Q: A glutamate lies on a strand at this site, facing a glutamate from the binder. The target is a DUF6924 domain-containing protein from an unclassified Siphonobacter, and the binder is a nanobody.

Target sequence: MATIPETEFPLILRTDFSNNDLVNMLYEEALKGNQEDEYTPYVEVLNDQSFEGFTPQDLLKLIPKDYAHNFMFILDSLTIQHPEHPFICLSLSEFTFGETLRFIPKELYILESNLFTANMLFEEFIDKTDIDGIFRATGWYS

Starting nanobody: QVQLQESGGGLVQAGGSLRLSCAASGNIFGFLWMGWYRQAPGKEREFVAAIKSSDSTNYADSVKGRFTISRDNAKNTVYLQMNSLKPEDTAVYYCASESITYWGQGTQVTVSS

Folding the sequences together gives this model.
Amino acid sequence: MATIPETEFPLILRTDFSNNDLVNMLYEEALKGNQEDEYTPYVEVLNDQSFEGFTPQDLLKLIPKDYAHNFMFILDSLTIQHPEHPFICLSLSEFTFGETLRFIPKELYILESNLFTANMLFEEFIDKTDIDGIFRATGWYS
Amino acid sequence: QVQLQESGGGLVQAGGSLRLSCAASGNIFGFLWMGWYRQAPGKEREFVAAIKSSDSTNYADSVKGRFTISRDNAKNTVYLQMNSLKPEDTAVYYCASESITYWGQGTQVTVSS
């Protein structure tokens, strides 16, 4: 039976196990952070095949009571299939519990840092997604 | 479980109109972002239109001026009004929510010349 572990840092949880080489490359890209600001995101990768094919809804049913993190990241089948490989950010915060957004791997640190510190709310990121529903931090640094 | 059900597709002559509906159900509230994609046979699924909770709307260039997205929050439903339809609009139209995390089963739109 699959269980979501208590961890020191928010998870990147994998649900598609069809392409290990690509997934490892995507983890490297997502975990690079911002080299200019010397920021590396504080996340833990969970590669447990028992989560194969789980949706965010399935994962919400498994969140422990009093879970420490207000979000998690998910690598799913669309992450593998889409040309830009967007991860999911799943909100575990009270007011947006279960809401998701898609984001490209290199921008993971923006989500992690701002959601971890509560500097931004989850719905603010939805508001800043590109027209197609993917957050790319377009205009973020301008 | 979130379910998205599209309706309103069908066969229409070029220059005609159709209105698609996407009703959302389940215990998830994905109305921060709702959108439409479409897929013609043998082609990649492509973005059509989206609406955010702020009522900000966005359109692919190929449909701008002809299609209008709107929402009815009381009914948890998003609409796509498609005017001046062209044969190249023929596709299966998919509703998506929560920044393309959840998808409907699709509704066929066929535009005859």

How should I read the results?

A: Every structure and outcome is computed, and none has been checked by experiment. Numbering runs sequentially along each chain, without an antibody scheme. Edits are in the binder, and each mutant is compared with the parent sequence, the best design so far.

Q: What does W33F/K52Y/S99L do? W33 rests against target D132 and G133, K52 hydrogen-bonds to the target D127 backbone, and S99 touches target L101.

A: The mutant is inferior by the score. It has no reliable modelled pose, so the loss cannot be traced to a particular edit.

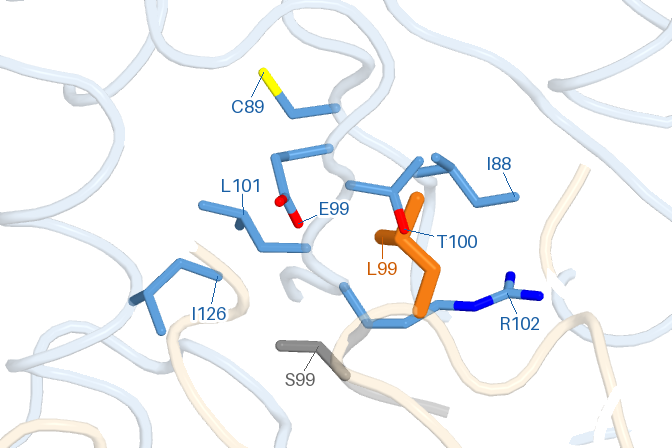
S99L overlaid on the parent pose near target L101 and R102, with the old side chain gray, the new one orange and target residues blue. Only one of the repeated predictions is pictured each time, with dashes for its possible hydrogen bonds; the description keeps to bonds found in a majority of the models.

Q: And I28L/W33Q? In CDR1, I28 has no steady target contact, while W33 lies against target D132 and G133.

A: Predicted affinity is far lower, and the binder's placement is uncertain. Losing the broad indole surface may matter, but neither edit is tested alone.

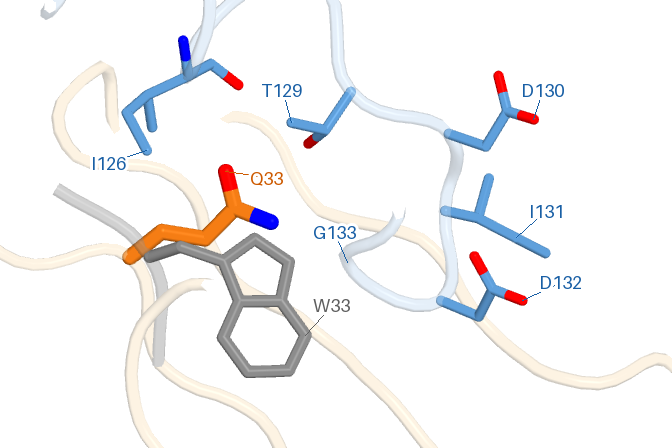
W33Q overlaid on the parent pose near target I131, D132 and G133.

Q: What about I28Y alone, which puts an aromatic ring at that noncontacting position?

A: It is computed to be strongly unfavorable, with no dependable pose. The contacts do not explain this, though the ring might disturb the shape of CDR1.

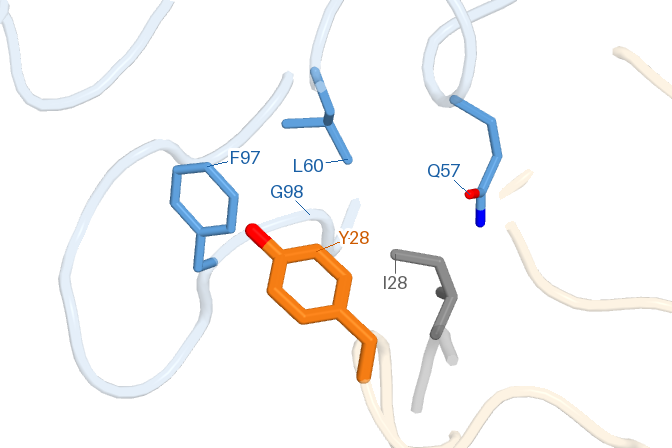
I28Y overlaid on the parent pose near target Q57, L60 and F97.

Q: How does N58H/S99R/Y102F fare? N58 in CDR2 touches target I131, while S99 and Y102 in CDR3 meet target L101 and Q57, respectively.

A: By the score it is far inferior, and no clear binding arrangement emerges. Arginine may be too bulky beside the target strand, but the other edits could equally be responsible.

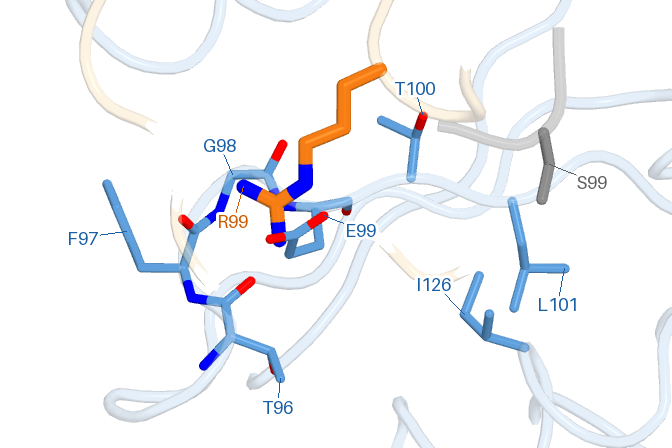
S99R overlaid on the parent pose near target E99, T100 and L101.

Q: What happens with N58Y, where the asparagine sits against target I131?

A: Predicted affinity is higher, and N58Y joins the parent sequence. Tyrosine keeps the contact, and binder W33 gains a hydrogen bond to the target I131 backbone. The ring probably covers this hydrophobic loop residue better than a small amide does.

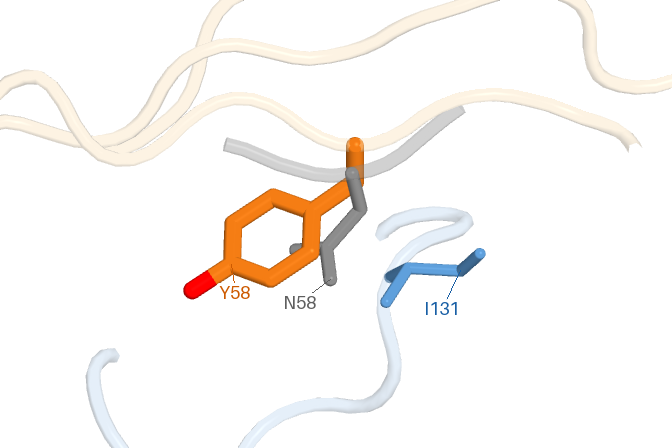
N58Y beside target I131.

Q: What about I28N, a polar replacement for the isoleucine with no steady target contact?

A: This edit is computed to be unfavorable. Asparagine makes no steady contact either. Binder E98 gains a hydrogen bond to target T100, while binder Q1 loses one to target D58, so any effect seems indirect.

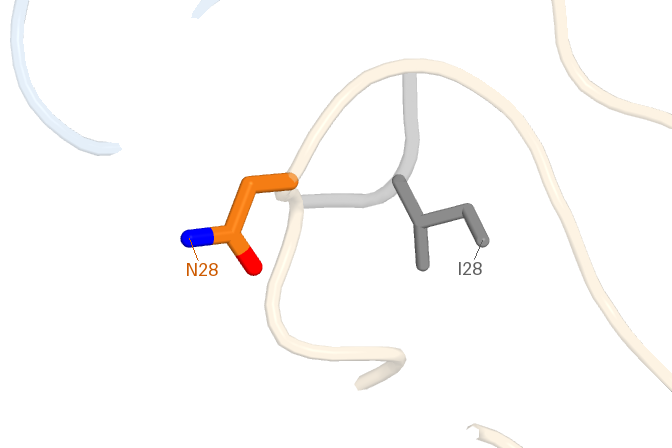
I28N with the parent overlaid on the new pose, and no target residue near enough to draw.

Q: Consider Y58H/Y59E/E98Y. Y58 lies against target I131, and Y59 only grazes it. E98 in CDR3 sits near the like charge of target E99 and forms backbone hydrogen bonds with target T100.

A: The mutant is far inferior by the score, and its pose is unresolved. Removing the like charge is not enough in this combination. Crowding at 98 or poorer coverage of target I131 could be involved.

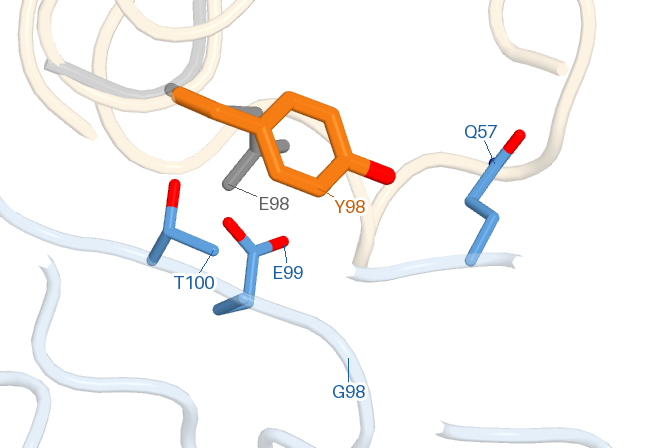
E98Y near target Q57, E99 and T100.

Q: And E98G, which removes the side chain of that glutamate beside target E99 and T100?

A: It is computed to be favorable and is carried forward. Glycine retains a hydrogen bond from its backbone to target T100. Binder V2 gains a backbone hydrogen bond to target Q57, and binder F29 shifts from target E99 toward Q57 and L60, while W33 loses its bond to target I131. Relief of charge repulsion is a likely reason, perhaps helped by the extra room.

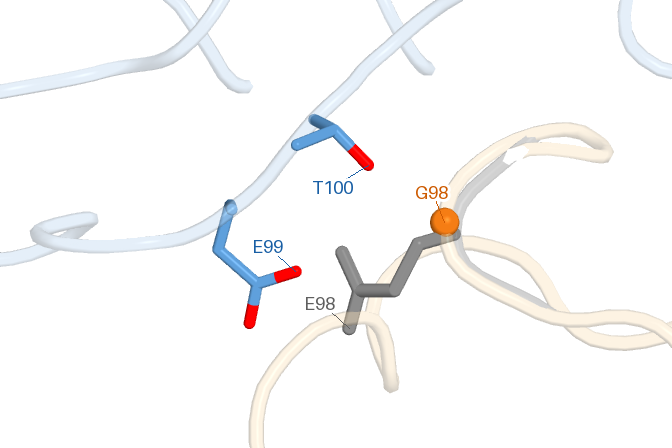
E98G beside target E99 and T100.

Q: What does N27T/L32Q/Y58V do? N27 has no steady contact, L32 nestles against target E99, F122, E123 and I126, and Y58 covers target I131.

A: Predicted affinity drops sharply. T27 stays out of contact, Q32 retains only target E99, and V58 still touches target I131. Binder S53 and S99 gain hydrogen bonds, but K52 and I100 lose theirs to target I126 and R102. Reduced coverage of the target's isoleucines may account for the drop, though no edit is isolated.

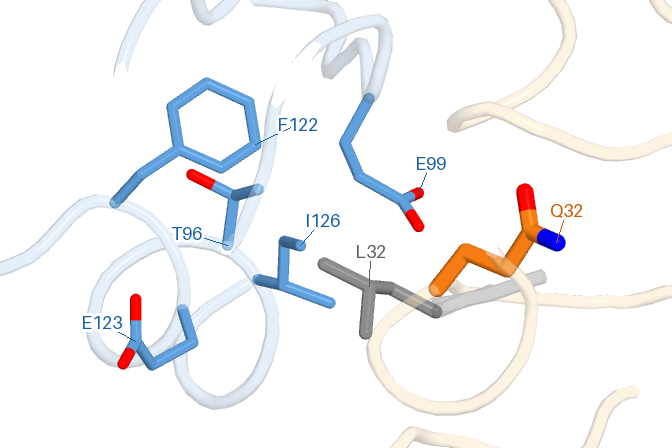
L32Q near target E99, F122, E123 and I126.

Q: How about F29L/L32R in CDR1? F29 touches target Q57, L60, F97 and G98, and L32 meets target E99, F122, E123 and I126.

A: The pair is superior by the score, and both edits enter the parent sequence. R32 forms a salt bridge with target E99 and still lies against E123 and I126, while L29 makes only light contact. Binder W33 regains its bond to the target I131 backbone, although binder G30, F31 and K52 lose hydrogen bonds. Arginine plausibly helps by combining a complementary charge with a long aliphatic stem, but F29L may contribute too.

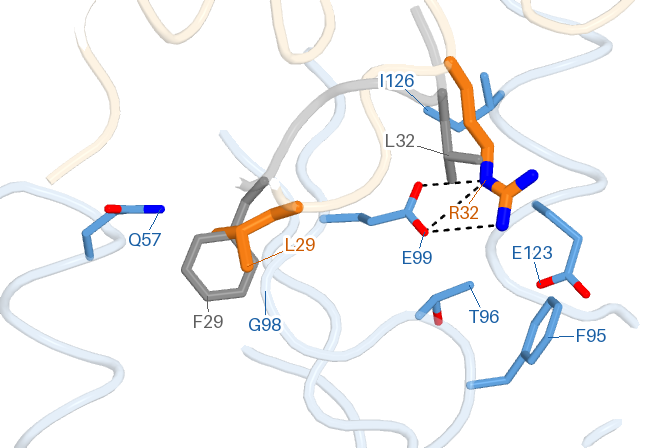
L32R and F29L near target Q57, G98, E99, E123 and I126.

Q: What about G30S, where the glycine only brushes target E99?

A: Predicted affinity is about the same, so the parent sequence stays. Serine hydrogen-bonds to target E99, while binder Y37 loses its packing against target D132. An exposed hydrogen bond may gain little over a bond to water.

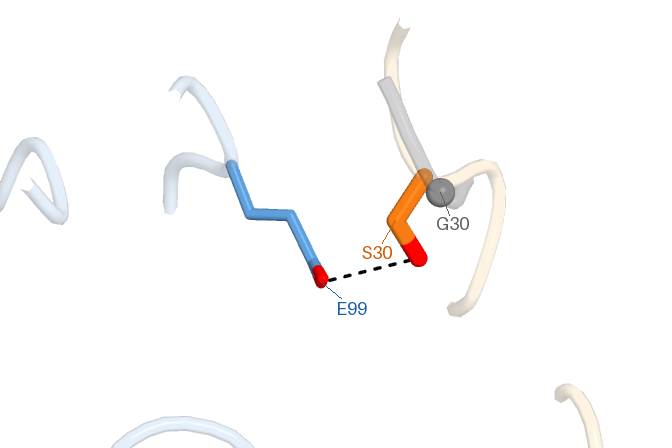
G30S beside target E99.

Q: And N27D/L29G/Y102F? N27 lacks a steady contact, L29 skims target Q57, G98 and E99, and Y102 rests on target P56 and Q57.

A: The combination is computed to be roughly neutral and is not kept. D27 makes no steady contact, G29 only grazes the target, and F102 retains target Q57. Binder V2 and S99 lose some packing. Unless the effects cancel, the leucine side chain and tyrosine hydroxyl seem to add little.

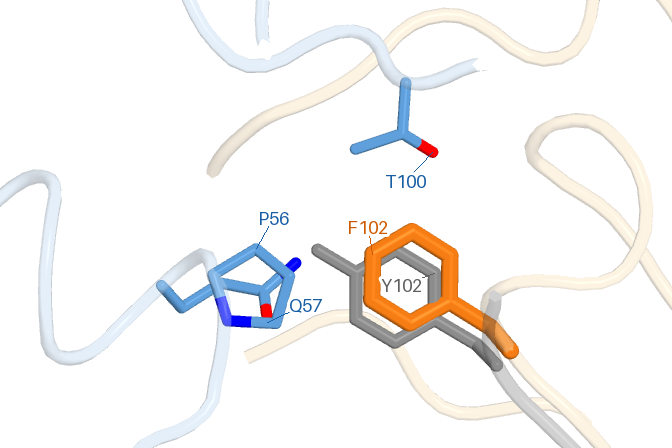
Y102F near target P56, Q57 and T100.

Q: What happens with R32E/I100Q? R32 pairs with target E99 and touches E123 and I126. I100 in CDR3 fits against target L78, R102 and I134, with its backbone hydrogen-bonded to R102.

A: Predicted affinity is much lower, and there is no trustworthy pose. Glutamate would face acidic neighbors, and glutamine would bring a polar group into a largely hydrophobic patch. Either could be costly.

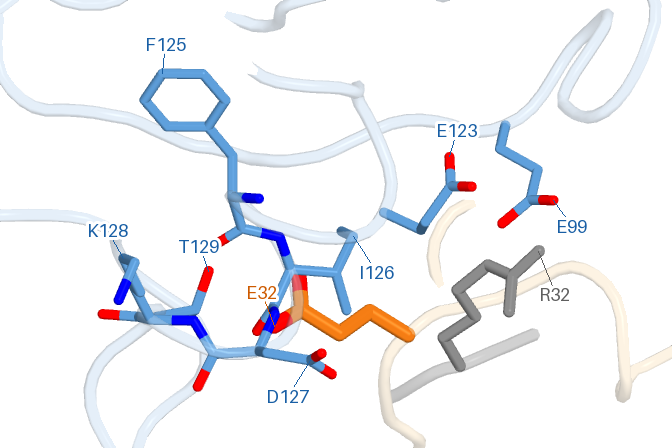
R32E overlaid on the parent pose near target E99, E123 and I126.

Q: How does I28N/F31L/K52R fare? Neither I28 nor F31 touches the target steadily, and K52 in CDR2 hydrogen-bonds to the backbone of target D127 and T129.

A: It is superior by the score and becomes the parent sequence. R52 bonds to the backbone of target I126 and T129 and to the T129 side chain, while N28 and L31 remain out of contact. The guanidinium group may suit this cluster of oxygens at the helix end. Still, the credit is shared, and I28N, unfavorable alone in an earlier parent, may simply be tolerated here.

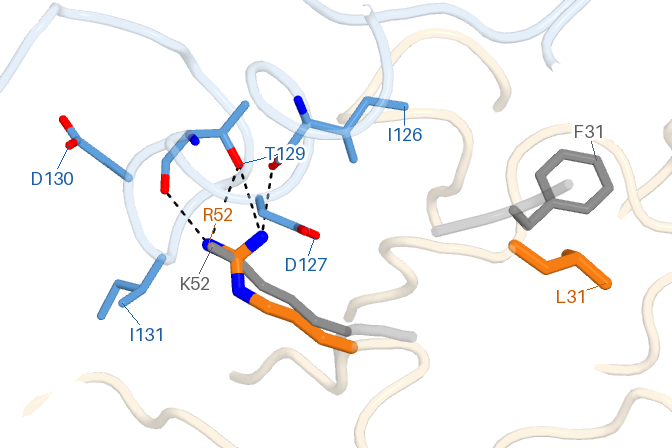
K52R and F31L, with target I126, D127 and T129.

Q: What about R52G, replacing the arginine that bonds to target I126 and T129?

A: This edit is computed to be strongly unfavorable. Glycine has no steady target contact, and new hydrogen bonds from binder S53 to target D127 and from binder S99 to target R102 and G133 do not compensate. That suggests the long, hydrogen-bonding side chain at 52 is an anchor.

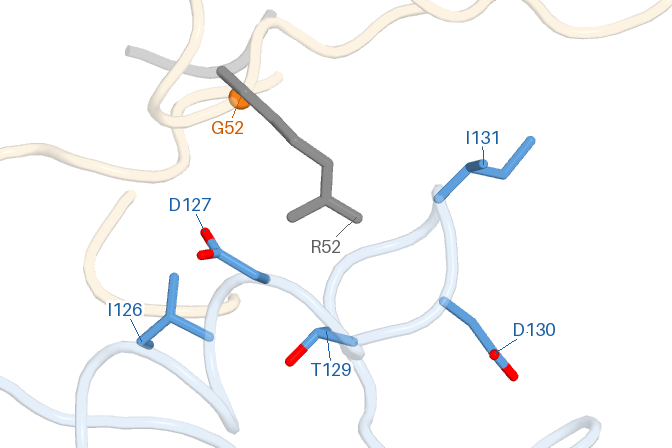
R52G near target I126, D127 and T129.

Q: Which design is best overall?

A: It carries I28N/F29L/F31L/L32R/K52R/N58Y/E98G. Its predicted affinity is far higher than that of the starting nanobody, and its modelled interface is confident.

Final sequence: QVQLQESGGGLVQAGGSLRLSCAASGNNLGLRWMGWYRQAPGKEREFVAAIRSSDSTYYADSVKGRFTISRDNAKNTVYLQMNSLKPEDTAVYYCASGSITYWGQGTQVTVSS

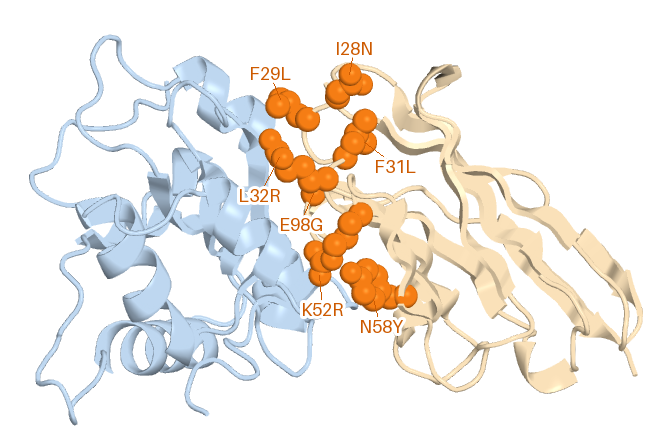
The final complex, with the target pale blue, the binder pale orange and side chains that differ from the start shown as orange spheres.

Q: What does this target want from a binder?

A: The predictions favor aromatic coverage of the target's I131–G133 loop, with tyrosine at 58 supported by W33, Y37 and F47. They favor a long hydrogen-bond donor at 52, such as arginine, reaching target I126 and T129. Near target E99 they favor glycine over glutamate at 98, and probably arginine at 32, which also covers target I126. The binder's CDR3 runs along the target strand, with G98 and T101 bonding to target T100, a small S99 against target L101, and a hydrophobic I100 against target L78 and I134.

The predictions argue against acidic side chains facing target E99, removing the side chain at 52, and tyrosine at 28. Bulky residues at 99 and polar replacements for W33 or I100 also look risky, although that evidence comes only from combined edits.